The target was a DNA-binding response regulator from Actinomycetes, and the chain modelled may be only one domain of it. Proteins of this family typically pair a signal-receiving domain with one that binds DNA.

Target sequence: MTSPTRVVVADDHPLYRDGIVAAVQAIGTAEVVGVASDGEEAVRLAVELEPDVVLMDLSMPGVNGIEATGRIREQRPQVEVLVLTMLEGDDSVLAALRAGARGYLVKGADRAEIASALEAVSRGQAVFGSGIAGNVLARLVDPPRGRGGSATFPQLTERELEVLDLLGLGLSNRAIARRLFLSEKTVRNHVSNVLGKLPAANREEAGDLARAARGDGRADGRDARADGR

The starting design was a 76-residue helical minibinder.

Starting design: SALRDRARTFAQLFAHVARETAKERGGDDEFDPESMKEYFLDEWREELGGDHDDIIAELRRDAQAVVDEIKRKAAQ

In silico complex, binder last:
């Protein structure tokens, strides 16, 4: 590293923005070359200043951080974007990654975390803050949680309830296996156990029980492949 | 290219999540990294459409290397 990493900080919340700026400036290998309080300003500064990294808050007014990320990546492909999030917009973080962000950090990351992230991103490495990448993917790929299925079907294990819920959505064993990150053999075993524990003669009847317990009638086969018996 | 850069970022996300999941779940009955790989590739294939077979092939090779690593560690 022969020169400091040049950073633009984009966050409309003055307290967080000032704290991030102070943390970056305290890193001996980085400097803040601009600050932005909305997405349009973030894009403009990225184009004009050509920083190495933009630290991008996703919830700014106007052009949001996801749109700003896409514009920056399109207009200045050498400028990397690292997202700042409160963990409460997990779909937004995934959308920002699809728009070209190199990773994300939780707001409140300390100076050492920010320093490590800037180093990694400037070398083209993706950055995922501790615990947060798992949360984003878990939200994306995990089935609904906290449904009252355990009260309705107390004889089923937690995994069996997850399988039953997906049977109610009409998913095949292959699709269930991919969704839960299990082998098809393991899924077949869970389906067999569910059928043995419920008053259901086959997977369609088990799916009917799951849908009845949900009370919404999502038994349309168009959303899932009807096979895997 | 911009699409290849995004694909590389997602491959690194897969590697991170797959490794963390393997540490947390452990046994074969509770985690199959091949299934996670196929889910990841299906998501990306739908995102890219049909004209980017070279990017999908690169993602599959990268993801498979991670799966093989996880399986090697599990087998000792």
């Amino acid at each position: 590293m022969t020169s400091p990493t040049r950073v633009v900080v984009a966050d409309d919340h003055p307290l967080y923005r000032d704290g991030i700026v102070a943390a970056v400036q305290a890193i001996g290998t980085a400097e803040v070359v601009g600050v932005a309080s909305d997405g349009e300003e973030a894009v403009r500064l990225a184009v004009e200043l050509e920083p190495d990294v933009v630290l991008m808050d996703l919830s700014m007014p106007g052009v949001n951080g996801i749109e700003a990320t896409g514009r920056i990546r399109e207009q200045r492909p050498q400028v990397e974007v690292l997202v700042l999030t409160m963990l409460e917009g997990d779909d937004s973080v995934l959308a920002a990654l699809r728009a070209g962000a190199r990773g994300y950090l939780v707001k409140g990351a300390d100076r050492a975390e920010i320093a490590s992230a800037l180093e990694a991103v400037s070398r083209g490495q993706a950055v995922f803050g501790s615990g947060i990448a798992g949360n984003v993917l878990a939200r994306l790929v995990d089935p609904p949680r906290g449904r009252g299925g355990s009260a309705t079907f107390p004889q089923l294990t937690e995994r069996e309830l997850e399988v039953l819920d997906l049977l109610g959505l009409g998913l095949s064993n292959r699709a269930i296996a991919r969704r839960l990150f299990l082998s098809e053999k393991t899924v077949r075993n869970h389906v067999s156990n569910v059928l043995g524990k419920l008053p259901a003669a086959n997977r369609e009847e088990a799916g009917d029980l799951a849908r009845a317990a949900r009370g919404d009638g999502r038994a349309d086969g168009r959303d899932a492949r009807a096979d895997g018996r | 290219s911009a699409l290849r850069d995004r694909a590389r970022t997602f491959a690194q996300l897969f590697a991170h999540v797959a490794r963390e999941t393997a540490k947390e779940r452990g046994g074969d009955d509770e985690f199959d990294p091949e299934s996670m790989k196929e889910y990841f590739l299906d998501e990306w294939r739908e995102e890219l459409g049909g004209d980017h077979d070279d990017i999908i092939a690169e993602l599959r090779r990268d993801a498979q290397a991670v799966v093989d690593e996880i399986k090697r560690k599990a087998a000792q």

In the model, the binder's helix 1 ran along a largely nonpolar patch of the target. Phe10, Leu13 and Val17 lay against target residues that included Leu94, Leu97, Phe128, Ala133 and Leu137. The loop after helix 1 and the start of helix 2 gathered around the target's Phe181, with Phe31, Ser35, Met36 and Tyr39 all touching it. Charge pairs framed the site: the binder's Asp5 with the target's Arg73, Glu30 with Arg159, Asp42 with Arg178, and Glu43 with Arg98. Structures and binding outcomes alike are computed estimates, and only experiments could confirm them.

Each mutant below was built on the working design of the moment and compared with it.

## E30I + D32E

Both swaps fell in the loop between helices 1 and 2. Glu30 formed a salt bridge with the target's Arg159. Asp32 shared a backbone-to-backbone hydrogen bond with Phe181 and lay against Leu182 and Ser183. When introduced into this binder, E30I + D32E was predicted to impair binding, so the working design stayed as it was. The model did not place the mutant reliably, leaving no new contacts to read. A likely factor is that isoleucine has no charge to offer Arg159; D32E kept its charge but lengthened the side chain.

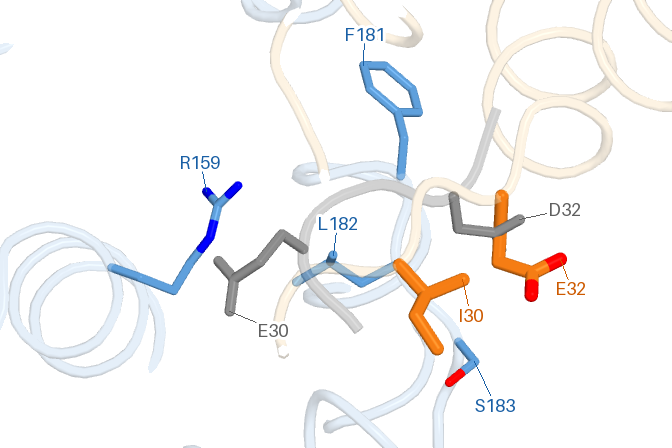
Close-up of E30I and D32E, with the old side chains gray, the new ones orange, and the target's Arg159, Phe181, Leu182 and Ser183 blue. In every panel, a dashed line is a polar contact in that particular model; the text goes by what most predictions agree on, which may be fewer bonds.

## E38H + E43K

These swaps were in helix 2. Glu38 rested on the target's Arg178, and Glu43 made a salt bridge with Arg98. The affinity conferred by the pair was predicted to equal that of the working design, which was kept. His38 still lay against Arg178, while Lys43 found no lasting partner. Tyr39, unchanged, picked up contact with the target's Leu140 and a side-chain hydrogen bond to its backbone. Those gains may have offset the lost salt bridge.

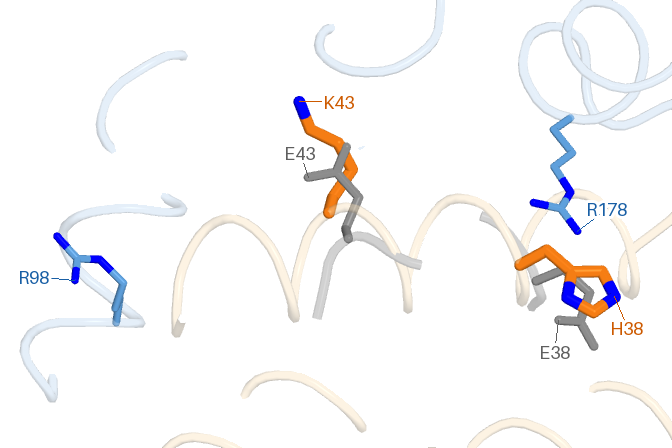
Close-up of E38H and E43K beside the target's Arg98 and Arg178.

## R6Y + L13V + Y39D + E47Q

In helix 1, Arg6 hydrogen-bonded to the backbone of the target's Arg98 and touched Gly100, while Leu13 sat against Phe128 and Ala133. In helix 2, Tyr39 covered Val141 and Phe181, and Glu47 only grazed Arg98. Relative to the working design, the four swaps together seemed to strongly disfavor complex formation in the predictions, and they were dropped. No dependable pose came back. Y39D is a plausible contributor, since it put a negative charge where an aromatic ring had met nonpolar residues, but the swaps were not separated.

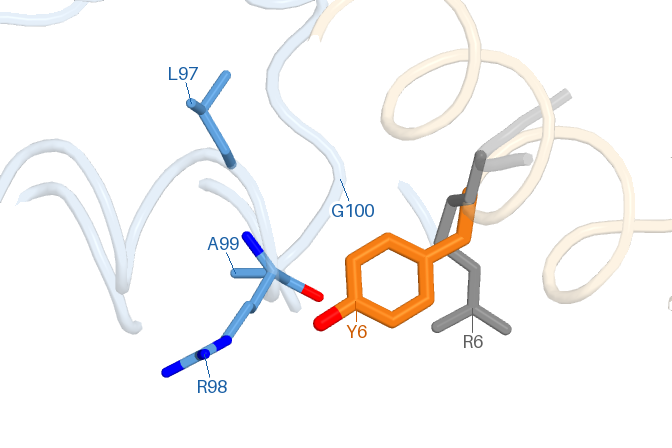
Close-up of R6Y near the target's Leu97, Arg98, Ala99 and Gly100.

## L13I + H16A + S35R + E43Q

Leu13 and His16, about one turn apart on helix 1, both lay against the target's Phe128 and Ala133. Ser35, at the start of helix 2, touched Phe181 and hydrogen-bonded to the backbone of Leu182. Glu43 paired with Arg98. With this mutant adopted, the binder was predicted to hold the target far more loosely, and the working design did not change. The pose was again too uncertain to interpret. S35R may have hurt by putting a long, positive side chain in a small residue's place, near the target's own Arg178 and Arg179.

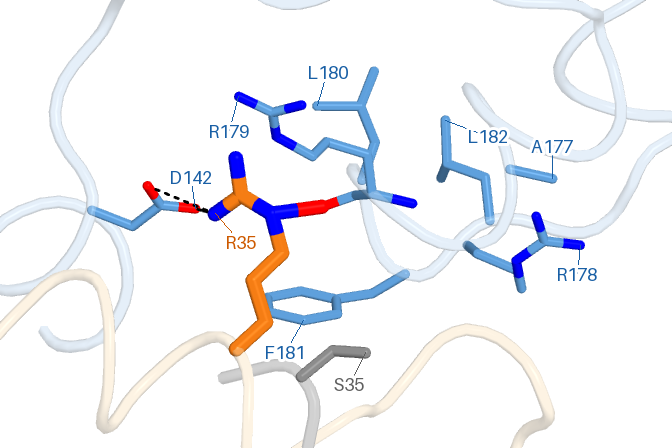
Close-up of S35R among target residues including Arg178, Arg179, Phe181 and Leu182.

## R6A + F10L + Q12Y + E38N

Three of these swaps were on helix 1. Arg6 bonded to the backbone of the target's Arg98, Phe10 covered Leu94, Leu97 and Arg98, and Gln12 bonded to the backbone of Ala126 while resting on Ala126 and Phe128. On helix 2, Glu38 lay against Arg178. Consider the four together: they were predicted to worsen binding, and the working design was retained. The new side chains could not be placed with confidence. One likely cost is at position 6, where alanine is too short to replace arginine's hydrogen bond.

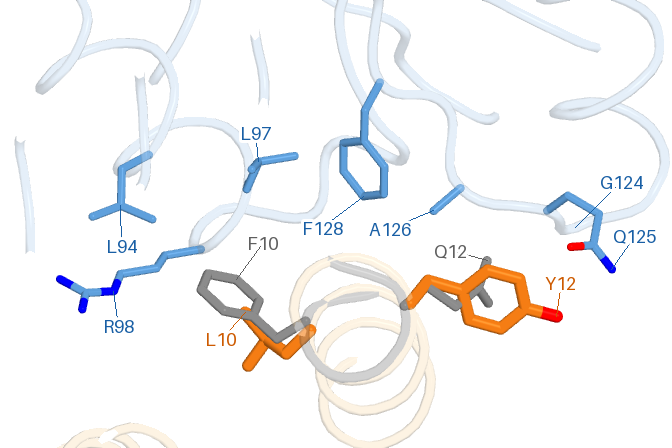
Close-up of F10L and Q12Y, laid onto the earlier design's pose, near target residues including Leu94, Leu97, Arg98, Ala126 and Phe128.

## E30F + E38Q

Here the loop's Glu30, paired with the target's Arg159, became phenylalanine, and helix 2's Glu38, resting on Arg178, became glutamine. When introduced into this binder, E30F + E38Q was predicted to impair binding severely, and it was not carried forward. The model offered no reliable contacts for either residue. Both swaps removed a negative charge facing a target arginine, which probably counted against the mutant.

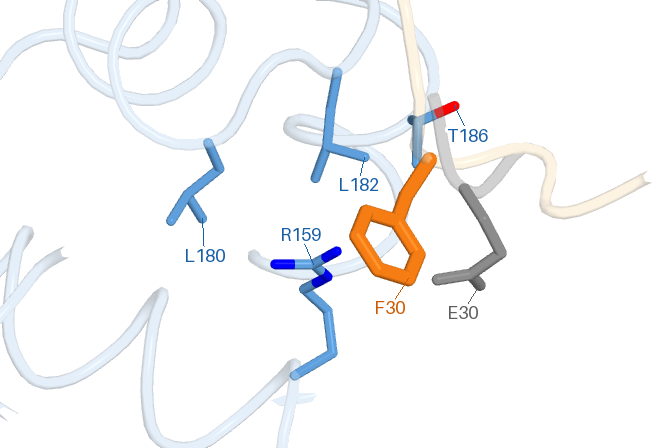
Close-up of E30F, laid onto the earlier design's pose, near the target's Arg159, Leu180, Leu182 and Thr186.

## Q12F + L13N + H16A + F31H

Gln12, Leu13 and His16 formed the helix 1 surface against the target's Phe128, with Gln12 also bonded to the backbone of Ala126 and the other two touching Ala133. Phe31, in the loop, lay on Phe181. The affinity conferred by this set was predicted to trail far behind that of the working design, which stood. No trustworthy pose emerged. L13N probably contributed, because it set a polar amide where a nonpolar side chain had met Phe128 and Ala133.

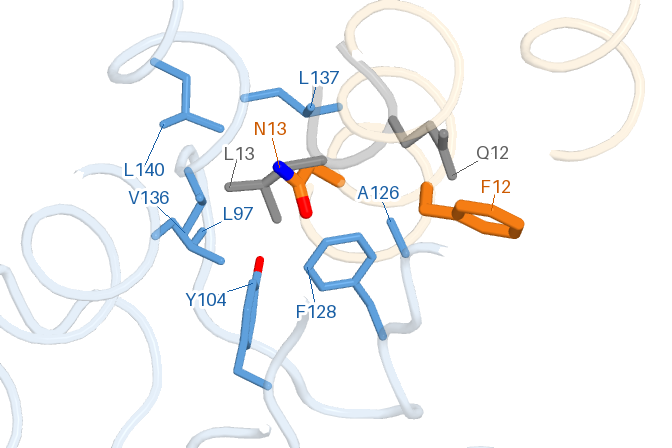
Close-up of Q12F and L13N near target residues including Ala126, Phe128, Val136 and Leu137.

## R6Y + Q12N + D29L + Y39H

Arg6 and Gln12 each bonded to target backbone, at Arg98 and Ala126 respectively. Asp29, in the loop, just grazed Leu182 and Thr186, and Tyr39 covered Val141 and Phe181. Relative to the working design, the mutant seemed to leave complex formation unaffected in the predictions, so nothing was carried forward. Tyr6 now lay on Leu97 and Arg98, Asn12 on Ala126, and His39 on Leu140, Arg178 and Phe181, while Leu29 had no lasting contact. Elsewhere Asp28 gained a salt bridge with the target's Arg159, but Glu43 lost its own with Arg98. Gains and losses may simply have balanced.

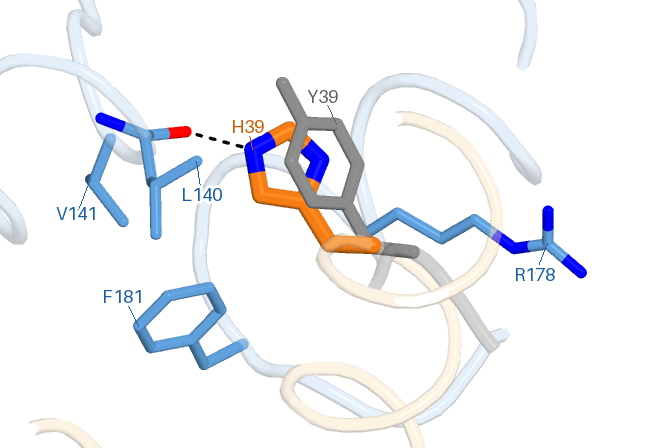
Close-up of Y39H near the target's Leu140, Val141, Arg178 and Phe181.

## D29P + M36F

Asp29 made only slight contact from the loop, whereas Met36, on helix 2, rested against the target's Phe181. With both swaps adopted, the binder was predicted to bind more loosely, and the working design remained. The model gave no firm placement for either new residue. A rigid proline in the loop and a stiffer, bulkier ring at position 36 could each have disturbed the fit; the data cannot say which did.

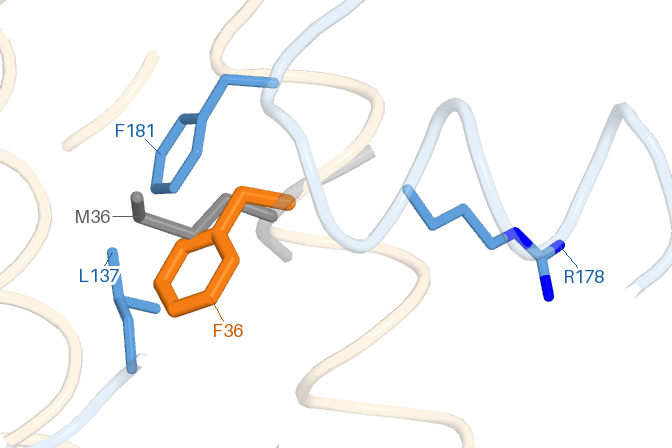
Close-up of M36F near the target's Leu137, Arg178 and Phe181.

## D5E + E30I + M36W + E47S

Asp5, near the start of helix 1, paired with the target's Arg73, and Glu30 with Arg159. Met36 lay on Phe181, and Glu47 brushed Arg98. Consider the four swaps together: they were predicted to worsen binding greatly, and they were set aside. Their contacts could not be resolved. D5E kept its charge, so the likelier costs are the charge lost at position 30 and the much larger side chain at position 36.

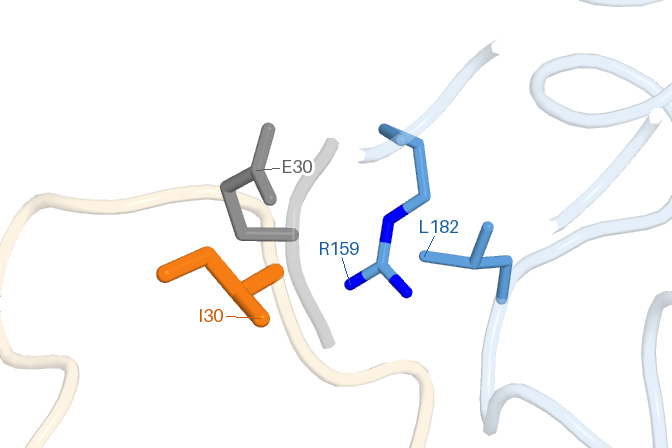
Close-up of E30I, laid onto the earlier design's pose, near the target's Arg159 and Leu182.

## F10V + Y39F

Phe10, on helix 1, covered the target's Leu94, Leu97 and Arg98. Tyr39, on helix 2, covered Val141 and Phe181. When introduced into this binder, F10V + Y39F was predicted to improve binding, and it became the working design. Val10 kept only Leu97, but Phe39 lay on both Leu140 and Phe181. Thr9, Val17 and Glu20 also gained contacts, with Leu97, Val136 and Ala133, while Gln12 lost its bond to the Ala126 backbone. Removing tyrosine's hydroxyl probably suited this nonpolar spot, though the two swaps were not tested apart.

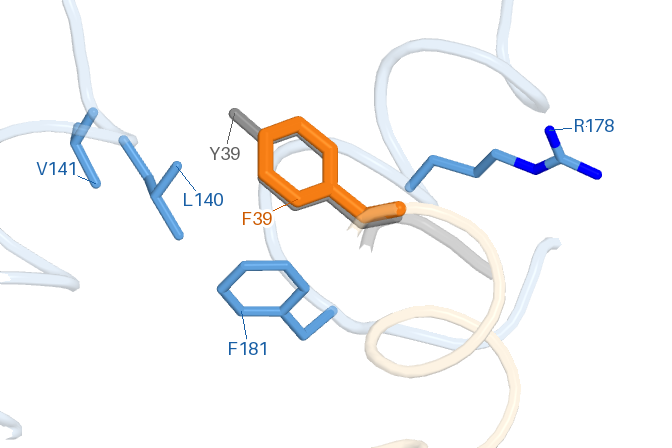
Close-up of Y39F near the target's Leu140, Val141, Arg178 and Phe181.

## F31H + E43K

Phe31 rested on the target's Phe181 from the loop. Glu43 had no lasting contact in the new working design. The affinity conferred by F31H + E43K was predicted to trail that of the working design, which was kept. His31 moved its contact to Leu182, and Lys43 merely grazed Leu94 and Leu140. Asp29 gained a salt bridge with Arg159 and a hydrogen bond to His190, while the binder's Arg25 lost its bond to the Leu180 backbone. The likely cost was the ring-to-ring contact with Phe181, which the more polar histidine did not keep.

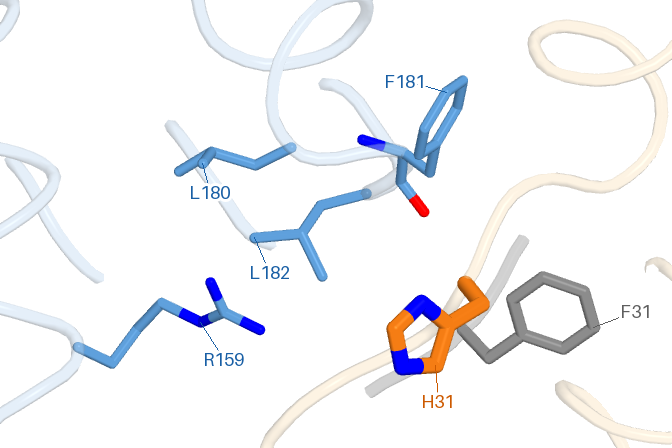
Close-up of F31H near the target's Arg159, Leu180, Phe181 and Leu182.

## Q12E + E20K

Both residues were on helix 1, Gln12 against the target's Ala126 and Glu20 against Ala133. Relative to the working design, Q12E + E20K seemed to disfavor complex formation in the predictions, and it went no further. Glu12 held Ala126 and bonded to its backbone, but Lys20 only skimmed Gly131 and Gly134. Val10, His16 and Val17 lost contacts with Leu97, Ala133 and Val136, although Met36 and Phe40 gained Leu137. The thinner nonpolar contact along helix 1 probably outweighed the gains.

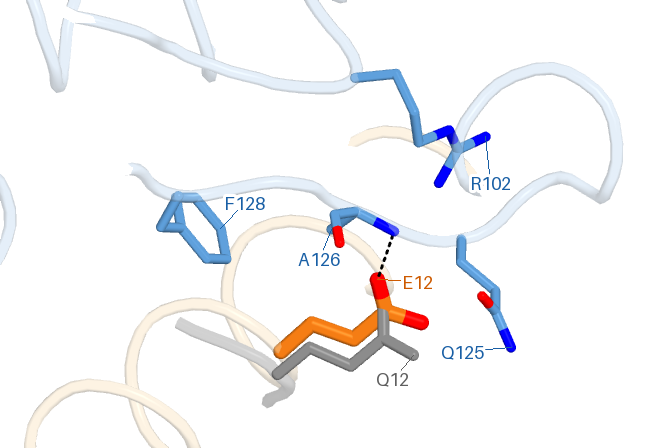
Close-up of Q12E near the target's Arg102, Gln125, Ala126 and Phe128.

## F39Y + D42W

On helix 2, Phe39 lay on the target's Leu140 and Phe181, and Asp42 made a salt bridge with Arg178. With these swaps adopted, the binder was predicted to bind more loosely, so Phe39 and Asp42 stayed. Tyr39 bonded to the Leu140 backbone and touched Leu140 and Arg178, but left Phe181. Trp42 rested on Arg225 and Ala226 instead. New contacts from Thr21, Asp28 and Glu30 did not make up the difference. Neutral tryptophan could not replace the charge pair with Arg178, which is one probable reason.

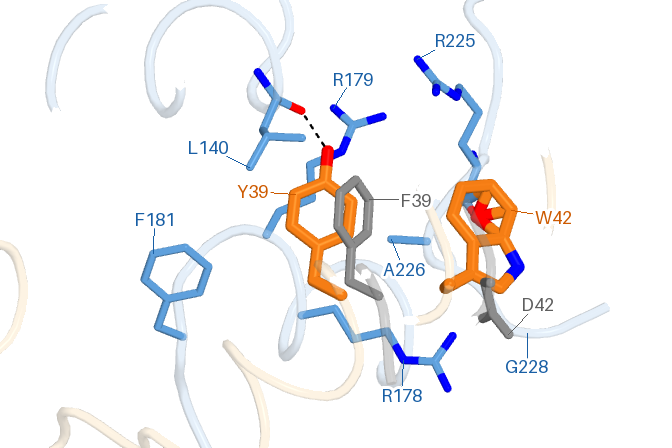
Close-up of F39Y and D42W near target residues including Leu140, Arg178, Phe181, Arg225 and Ala226.

## V10F + A15L + V17L + I70V

Val10 touched the target's Leu97, and Val17 lay on Ala133, Val136 and Leu137. Ala15, also on helix 1, and Ile70, on helix 3, had no lasting target contact. Consider the four together: they were predicted to improve binding greatly, and the mutant became the working design. Phe10, the starting residue restored, covered Leu97 and Arg98, and Leu17 kept Ala133 and Val136. Phe14 gained Leu140, and Thr21 gained Phe181, while Thr9, Leu13 and His16 each lost a contact. Larger nonpolar side chains at 10 and 17 probably helped. Leu15 and Val70 still did not touch the target, so contacts do not explain any part they played.

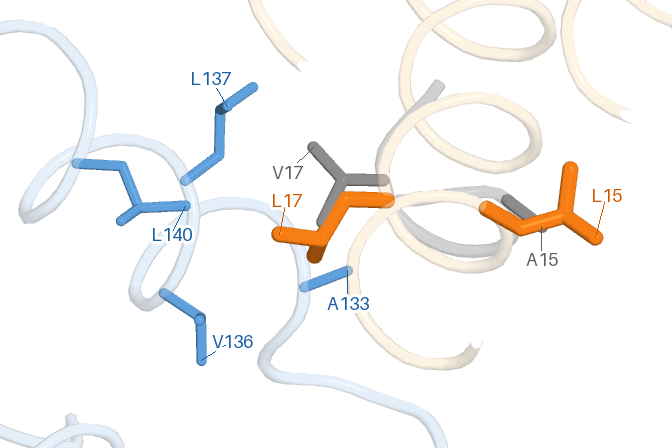
Close-up of A15L and V17L near the target's Ala133, Val136, Leu137 and Leu140.

## L13Q + F40Y

Leu13, on helix 1, lay on the target's Phe128, and Phe40, on helix 2, on Leu137. When introduced into this binder, L13Q + F40Y was predicted to impair binding severely, and the working design was unchanged. The binder shifted on the target. Gln13 just grazed Glu88 and Ala133, while Tyr40 lay on Ile132, Val136 and Phe181. Asp5 and Thr9 lost their polar contacts with Arg102, and Arg6 left Arg98. A polar amide in place of leucine was probably a poor match for Phe128.

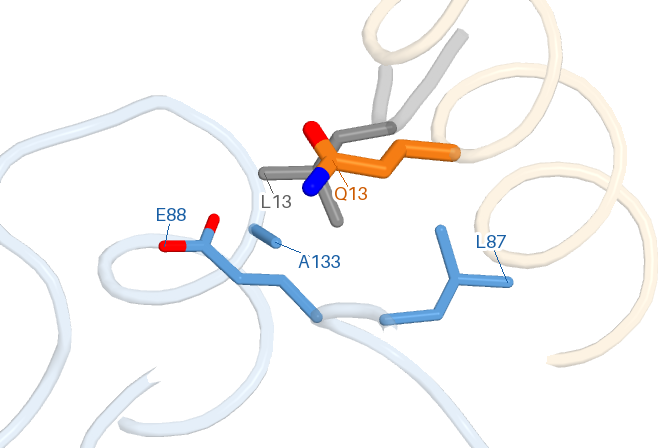
Close-up of L13Q near the target's Leu87, Glu88 and Ala133, with the old binder laid onto the new pose.

## E30Y + F31W

By now Glu30 touched the target's Thr186 and hydrogen-bonded to His190, while Phe31 still lay on Phe181. The affinity conferred by this loop pair was predicted to trail far behind that of the working design, which was retained. No reliable pose was available. Two adjacent, bulkier aromatic residues may have crowded the loop, and the swap at position 30 also removed a charge.

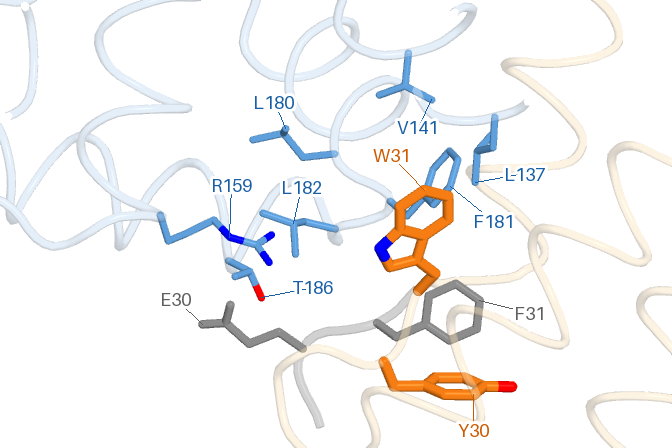
Close-up of E30Y and F31W, laid onto the earlier design's pose, near target residues including Arg159, Phe181, Leu182 and Thr186.

## R6D + L13R

On helix 1, Arg6 rested on the target's Arg98, and Leu13 on Phe128. Relative to the working design, R6D + L13R seemed to strongly disfavor complex formation in the predictions, and it was rejected. The pose shifted again. Asp6 found no lasting contact, while Arg13 lay on Leu87, Gly89 and Asp90 and bonded to the Gly89 backbone. Glu24 gained a salt bridge with Arg98, but Asp5 and Thr9 lost Arg102, and Phe10 lost Leu97. A charged arginine was probably ill suited to leucine's nonpolar place by Phe128.

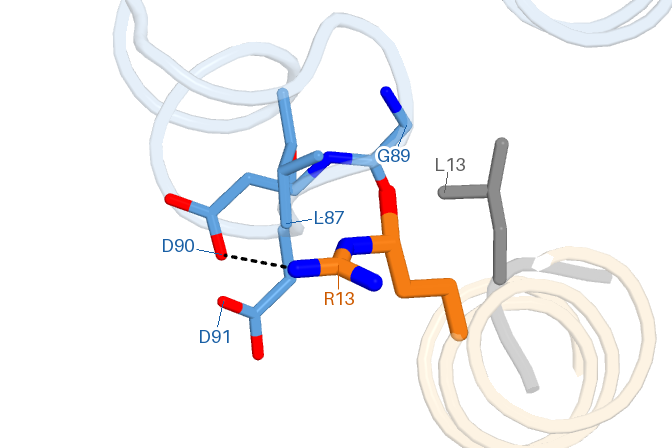
Close-up of L13R near the target's Leu87, Gly89, Asp90 and Asp91, with the old binder laid onto the new pose.

## The design that stood at the end

The best design overall was the V10F + A15L + V17L + I70V mutant. It differed from the starting design by A15L, V17L, Y39F and I70V, and was predicted to bind far more tightly.

Final design: SALRDRARTFAQLFLHLARETAKERGGDDEFDPESMKEFFLDEWREELGGDHDDIIAELRRDAQAVVDEVKRKAAQ

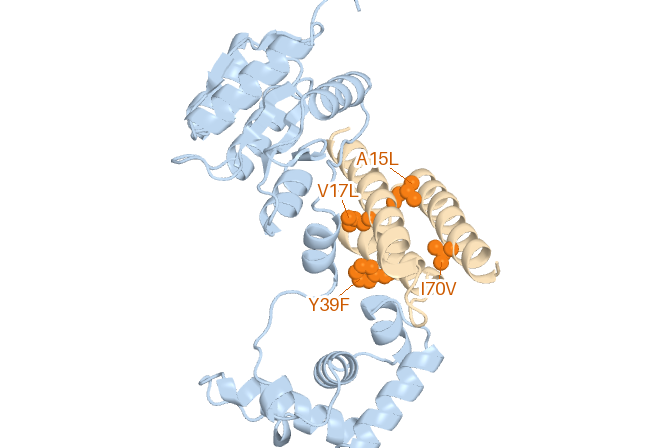
The whole final complex, with the target pale blue, the binder pale orange, and the side chains that differ from the start shown as orange spheres.

## What this target wants from a binder

Every mutant combined swaps, so these lessons are what the predictions favor, not proven effects of single residues.

The first need is a nonpolar face on helix 1. Leucine at 13 met the target's Phe128, and every mutant that replaced it, whether with valine, isoleucine, asparagine, glutamine or arginine, was predicted to be far worse. Leucine at 17 and phenylalanine at 10 suited the surface around Leu97, Ala133 and Val136, though valine at 10 also appeared in an improved mutant. Histidine at 16 is worth keeping, since both mutants with alanine there fared badly.

The second need is a snug cover for the target's Phe181. Phenylalanine at 39 looks best: tyrosine and histidine were workable in some settings, while aspartate came with a large loss. Phenylalanine at 31, methionine at 36 and a small serine at 35 also belong here, and the predictions give no support for larger side chains at these three positions.

The third is negative charge facing the target's arginines. Aspartate at 42 paired with Arg178, and in the final model Asp5 paired with Arg102 and Glu47 with Arg98. Glutamate at 30 is best left alone, as isoleucine, phenylalanine and tyrosine all came with losses. Position 43 is less clear, since lysine there was neutral once and accompanied a loss once.

Positions 6 and 12 tolerated some change, with tyrosine and asparagine appearing together in a neutral mutant. What to avoid, above all, is polar or charged side chains at position 13, nonpolar ones at position 30, and extra bulk around Phe181.